# An antibody Fv interface with peptidyl-tRNA hydrolase

A lysine in a surface loop of peptidyl-tRNA hydrolase is the meeting point for both chains of the starting antibody Fv. The heavy chain pairs with its charge, while the light chain hydrogen-bonds to its backbone. The site also includes an acidic stretch and a hydrophobic patch.

Target sequence: MALKLYIAVLDEMPDFMVPTLVAHAVLAAHLQFVQDADAESYKNWLEHSFRKVVVKVNQKEFDKIAQLKCYLGHESTVLDAKKSCAVVFPISQDTIPNVLKFAKMWKPMLN

Starting design: VH: EVQLVESGGGLVQPGGSLRLSCAASGYTFSGGYLHWVRQAPGKGLEWVGYNFPSSGITNYNEKFKGRFTISSDKSKNTAYLQMNSLRAEDTAVYYCSRERSKNSLGYWGQGTLVTVSS VL: DIQMTQSPSSLSASVGDRVTITCRASQAVSNFLAWYQQKPGKAPKLLIYSASTLQTGVPSRFSGSGSGTDFTLTISSLQPEDFATYYCQEGLWIPNTFGQGTKVEIK

All structures and effects on binding come from computational prediction, so they are plausible estimates rather than measurements. Numbering is sequential along each chain and follows no antibody scheme. Binder residues are marked heavy or light, and unmarked residues belong to the target. Each variant is built on and compared with the best design so far, called the reference.

## The CDR3 loops around K69 and D36

Variant 1 combines heavy E99I and light L92Y. Heavy E99 forms a salt bridge with target K69, close to the like charge of D36. Light L92 rests against L68, I91 and P97 and shares a backbone hydrogen bond with K69. For this pair, predicted binding is much lower. No reliable pose emerges. Losing the salt bridge or crowding the hydrophobic patch could each be responsible.

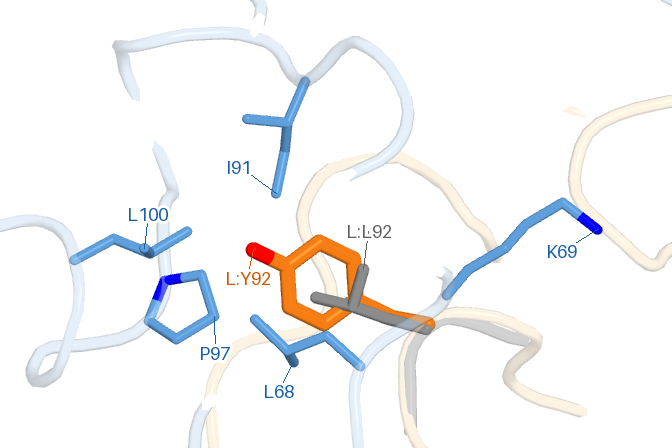
Light L92Y is laid onto the reference pose near L68, K69, I91 and P97, with the old side chain gray, the new one orange and target residues blue. Throughout, dashed lines are the polar contacts of just the one model drawn; only those that persist from model to model count as bonds in the text.

Variant 2 makes light L92F alone, replacing the same leucine on L68, I91 and P97. The change seems to hurt modelled binding severely, and the Fv cannot be placed with confidence. Phenylalanine is also hydrophobic, so the likely difficulty is shape: a rigid ring may not fit where a smaller, branched side chain does.

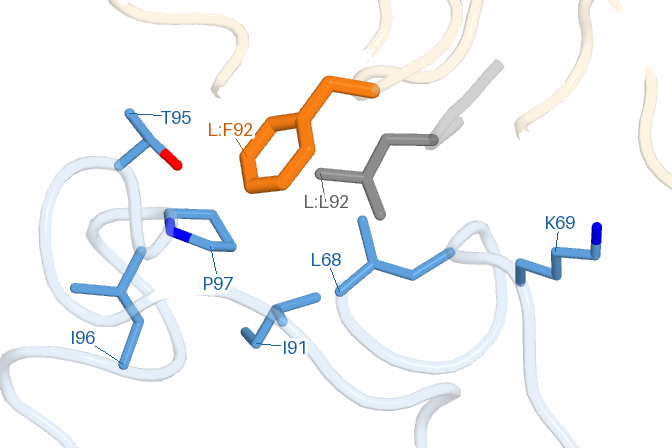
Light L92F is shown with target L68, K69, I91 and P97.

Variant 3 pairs heavy R98K with light N31D. The original residues only graze A37 and T95, respectively. Together the replacements are predicted to help binding greatly, and this variant becomes the reference. Heavy K98 forms a salt bridge with D36, light D31 remains at the margin of T95, and light S67 loses its packing against T95. Lysine may present its charge to the acidic loop better than arginine does, although the contributions of the two replacements cannot be separated.

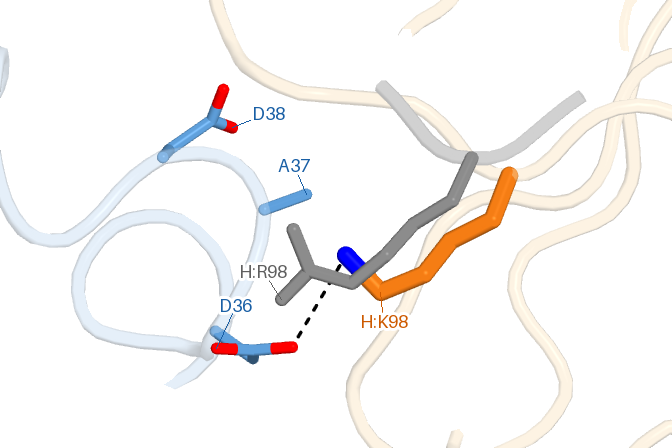
Heavy R98K is shown with target D36, A37 and D38.

## CDR-H1 and the acidic loop

Variant 4 carries heavy Y27Q and heavy Y33M. Heavy Y27 brushes D36, while heavy Y33 hydrogen-bonds to Q32 and lies against A37. For these replacements, computed binding is lower. Heavy Q27 has no persistent contact, heavy M33 only skims Q32 and D36, and heavy K102 no longer packs against F89. Methionine lacks both the ring and the hydroxyl of tyrosine, which may account for part of the loss.

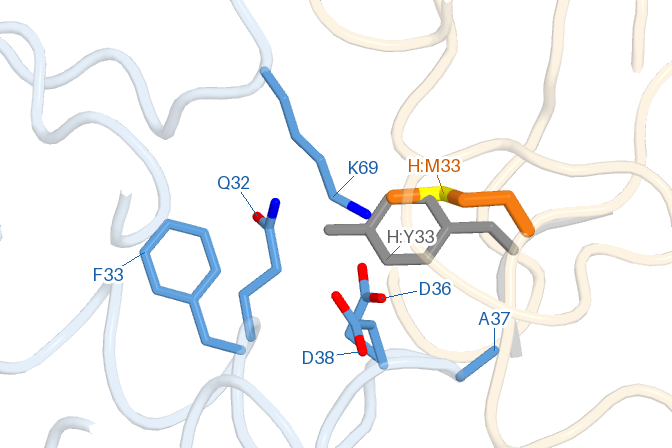
Heavy Y33M is shown with target Q32, D36, A37 and K69.

Variant 5 introduces heavy G31L and light F32Q. Heavy G31 shares a backbone hydrogen bond with D36, and light F32 sits against K69, F89 and I91. The changes seem to hurt predicted binding badly, leaving no dependable pose. Leucine may be hard to accommodate so near the target, and polar glutamine is probably a poor substitute for a ring on a hydrophobic surface.

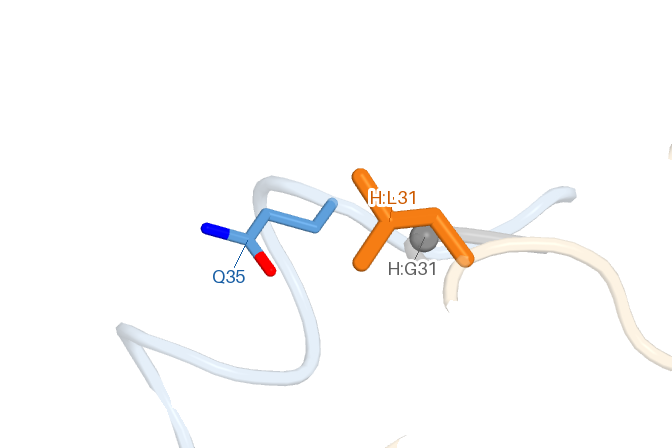
Heavy G31L is shown with target Q35.

Variant 6 combines heavy Y33L and heavy S101F. The tyrosine contacts Q32 and A37, and the serine's backbone bonds to that of A37. This combination is expected to hurt binding greatly. The bound arrangement is uncertain, but leucine cannot keep the side-chain hydrogen bond to Q32, and phenylalanine may be too bulky and nonpolar for the acidic loop.

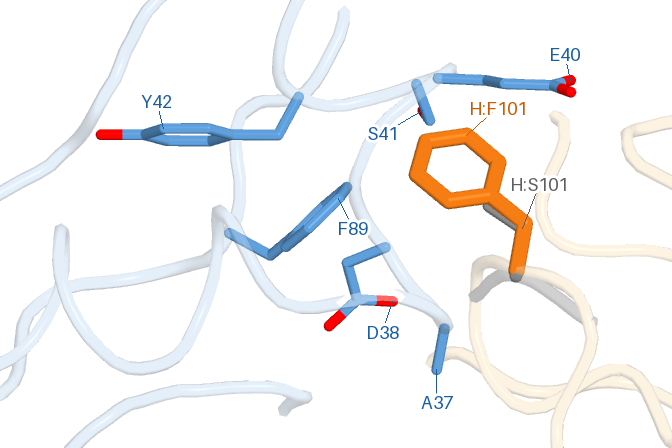
Heavy S101F is laid onto the reference pose near target A37, D38, E40 and S41.

## The light chain from Q67 to the hydrophobic patch

Variant 7 carries light Y49F and light I94E. Light Y49, in the framework, just reaches E40, while light I94 packs against Q67 and pairs with its backbone. For this variant, predicted binding is much lower. Light F49 has no lasting contact, but light E94 keeps the interactions with Q67, so the contacts explain little of the drop. A carboxylate may be costly in a position previously filled by a hydrophobic group.

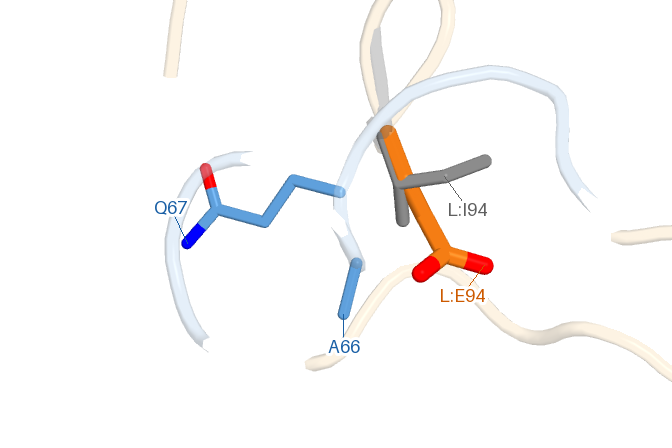
Light I94E is shown with target A66 and Q67.

Variant 8 makes light F32W, enlarging the ring that meets K69, F89 and I91. The change seems to hurt computed binding. Tryptophan retains K69 and F89 but loses I91. The backbone bonds from light S30 to T95 and light L92 to K69 disappear, as does heavy K102 packing on F89. New contacts from heavy Y33 to K69 and heavy R100 to D38 apparently do not compensate, suggesting that the larger ring shifts the light chain out of position.

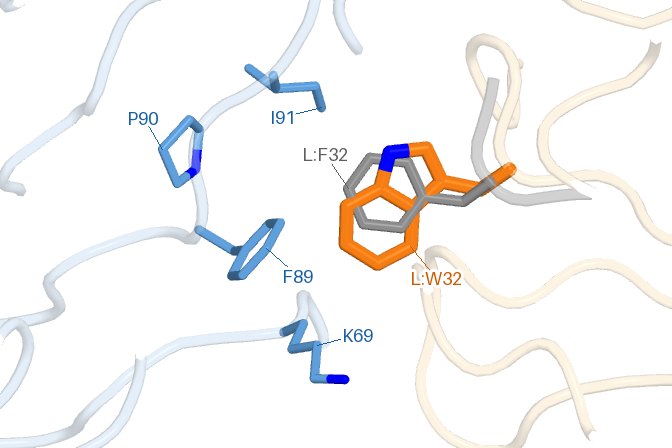
Light F32W is shown with target K69, F89, P90 and I91.

Variant 9 joins the reversion light D31N to light N96P. Light D31 grazes T95, and light N96 has no consistent target contact. The pair is predicted to hurt binding greatly. Neither new residue holds a contact, and heavy R100 gains a salt bridge with D38, so the contacts do not explain the result. Proline may distort CDR-L3, or the aspartate may matter indirectly.

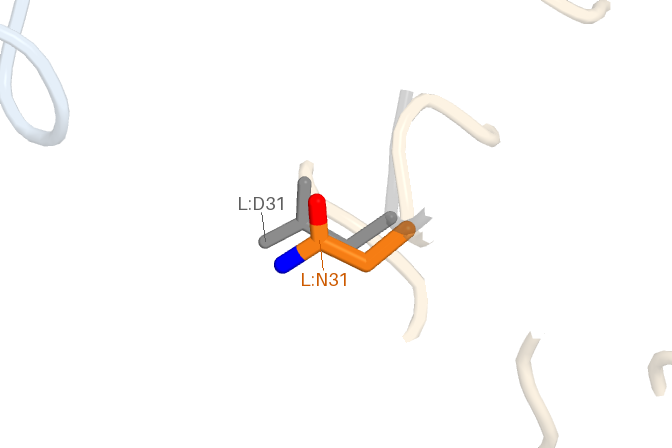
Light D31N is shown with no target residue near enough to draw.

Variant 10 combines heavy N103K and light L92Q. Heavy N103 lightly contacts K69, while light L92 lies on L68 and P97 and bonds to the K69 backbone. For this pair, modelled binding is much lower, and no trustworthy pose results. The added lysine may repel K69, and glutamine would bring a polar amide to the hydrophobic patch.

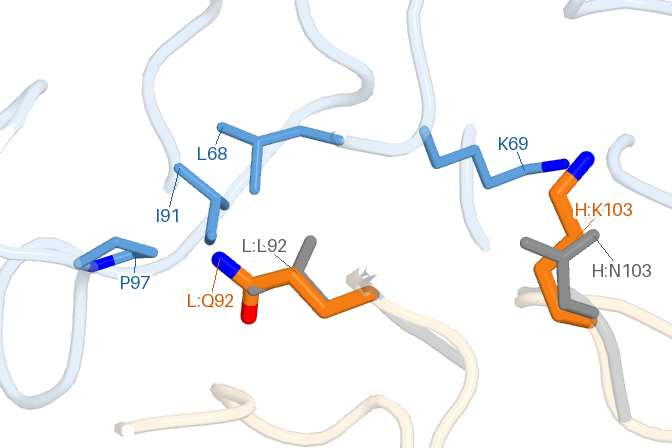
Light L92Q and heavy N103K are laid onto the reference pose near target L68, K69, I91 and P97.

## Heavy-chain contacts from Q32 to E40

Variant 11 makes heavy R100N, replacing the arginine that forms a salt bridge with E40. The change seems to hurt predicted binding severely. Asparagine makes only glancing contact with D36 and D38. As a single replacement, it suggests that this position needs the charge and reach of arginine to engage the acidic stretch.

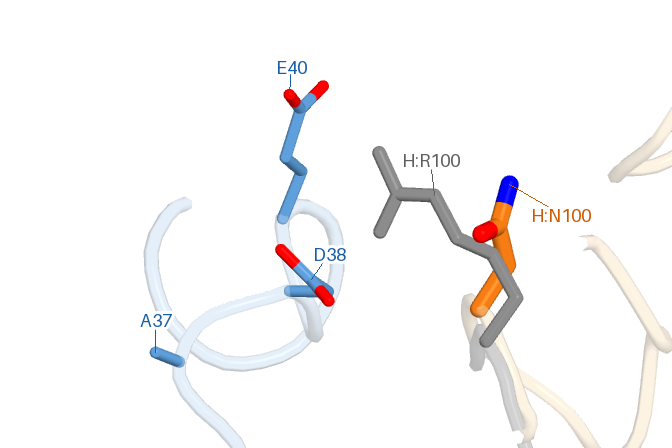
Heavy R100N is shown with target A37, D38 and E40.

Variant 12 carries heavy Y33R and light S30N. Heavy Y33 contacts Q32 and A37, and light S30 hydrogen-bonds to T95 through both backbone and side chain. These replacements are expected to hurt binding. Light N30 packs against I91 and bonds to S92 and the T95 backbone, and heavy S101 gains a bond to D38. Heavy R33 pairs with D36 but also approaches the positive K69, while heavy E99 loses its salt bridge to K69 and heavy F52 leaves Q32 and Q35. Disruption around the target lysine may outweigh the new contacts.

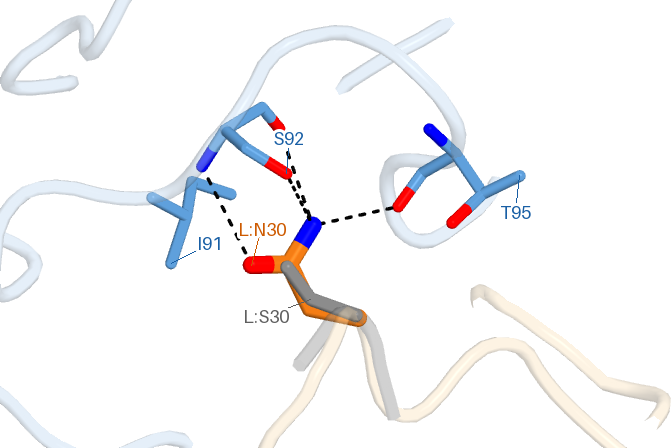
Light S30N is shown with target I91, S92 and T95.

Variant 13 combines heavy F52W and heavy K102A. Heavy F52 rests on Q32 and Q35, while heavy K102 lies against F89 and makes a backbone hydrogen bond to D38. For this combination, computed binding is much lower. Without a credible pose, crowding by tryptophan and loss of the lysine's long aliphatic chain are both possible causes.

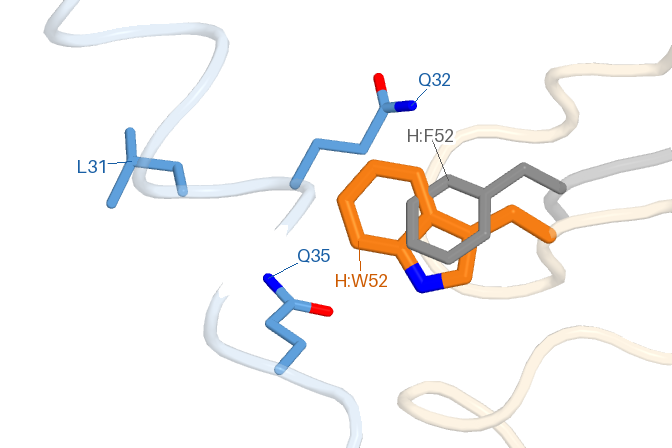
Heavy F52W is shown with target L31, Q32 and Q35.

## Contacts along Q67–K69 and Q32–S41

Variant 14 introduces heavy G31S and light I94Y. Heavy G31 bonds to the D36 backbone, and light I94 both packs against Q67 and bonds to its backbone. The changes seem to help predicted binding, and both enter the reference. Heavy S31 now pairs with the A37 backbone. Light Y94 keeps the Q67 backbone bond and lies against L68 and K69. Light S67 regains its packing on T95, while heavy F52 loses Q32. The ring plausibly covers the lysine's loop better, though the serine may also contribute.

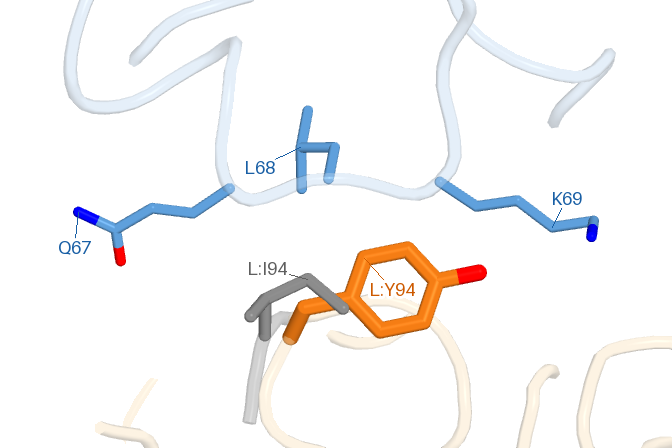
Light I94Y is shown with target Q67, L68 and K69.

Variant 15 pairs heavy Y33V with light L92Y. In this reference, heavy Y33 rests on D36, and light L92 contacts L68, P97 and the K69 backbone. The pair is predicted to hurt binding greatly, and the complex has no well-defined arrangement. This agrees with the earlier aromatic replacements of light L92, although shortening heavy Y33 may add to the loss.

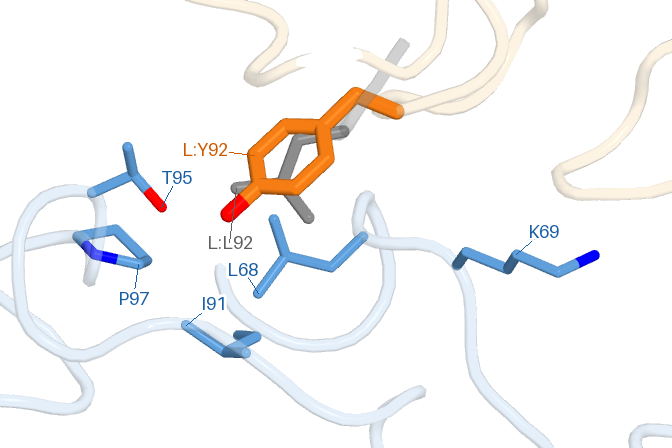
Light L92Y is shown with target L68, K69, I91 and P97.

Variant 16 makes heavy S101D, where serine now only skirts D38, E40 and S41. For this replacement, predicted binding is higher, and the variant becomes the reference. Aspartate packs against A39 and hydrogen-bonds to the backbones of E40 and S41 and to the S41 side chain. Heavy S55 gains a bond to Q32 and light S67 to T95, while heavy S31 loses its bond to A37. E40 and S41 begin a helix, where exposed backbone amides welcome a carboxylate. This capping probably outweighs repulsion from the E40 side chain.

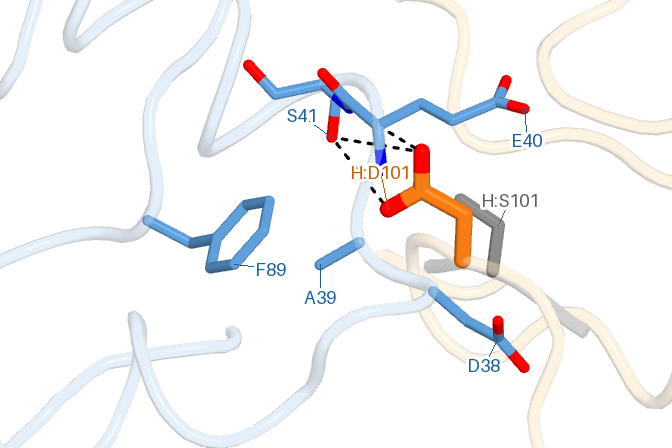
Heavy S101D is shown with target D38, A39, E40 and S41.

Variant 17 makes heavy S55T at a serine that hydrogen-bonds to Q32. The change seems to do little to modelled binding, and the reference is retained. Threonine preserves the bond, suggesting that either hydroxyl serves and the extra methyl group matters little.

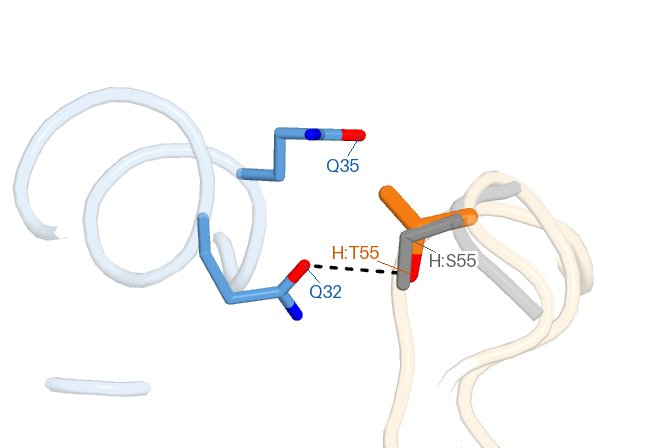
Heavy S55T is shown with target Q32 and Q35.

## The whole interface

The best design is variant 16, which carries heavy G31S, heavy R98K, heavy S101D, light N31D and light I94Y. Its predicted binding is far better than that of the starting design.

Final design: VH: EVQLVESGGGLVQPGGSLRLSCAASGYTFSSGYLHWVRQAPGKGLEWVGYNFPSSGITNYNEKFKGRFTISSDKSKNTAYLQMNSLRAEDTAVYYCSKERDKNSLGYWGQGTLVTVSS VL: DIQMTQSPSSLSASVGDRVTITCRASQAVSDFLAWYQQKPGKAPKLLIYSASTLQTGVPSRFSGSGSGTDFTLTISSLQPEDFATYYCQEGLWYPNTFGQGTKVEIK

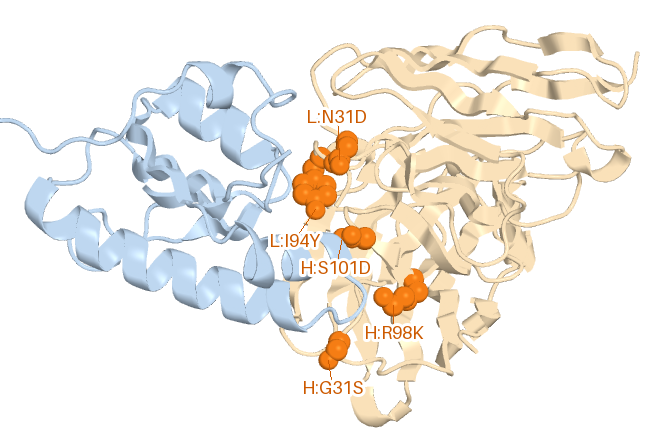
The final complex is shown with the target pale blue, the binder pale orange and side chains that differ from the start as orange spheres.

On the light chain, the predictions favor closely fitted hydrophobic groups: leucine at light 92 against L68, I91 and P97, and phenylalanine at light 32 against F89 and I91. Light W93, never varied, adds packing, and backbone bonds align CDR-L3 with Q67 and K69. Tyrosine at light 94 is favored together with serine at heavy 31.

On the heavy chain, they favor precisely placed charges. Arginine at heavy 100 pairs with E40 and aspartate at heavy 101 caps the helix, each supported by a single replacement. Heavy E99 pairs with K69, and heavy K98, which arrives with light D31, reaches D38 in the final model. Heavy Y33, heavy F52 and the small hydroxyl residues of CDR-H2 engage Q32 and Q35, while heavy K102 lies against F89.

The predictions argue against a ring at light 92, a larger ring at light 32 and a short neutral residue at heavy 100. Less directly, the paired replacements disfavor polar groups on the hydrophobic patch, glutamate at light 94, loss of heavy Y33 and added positive charge beside K69.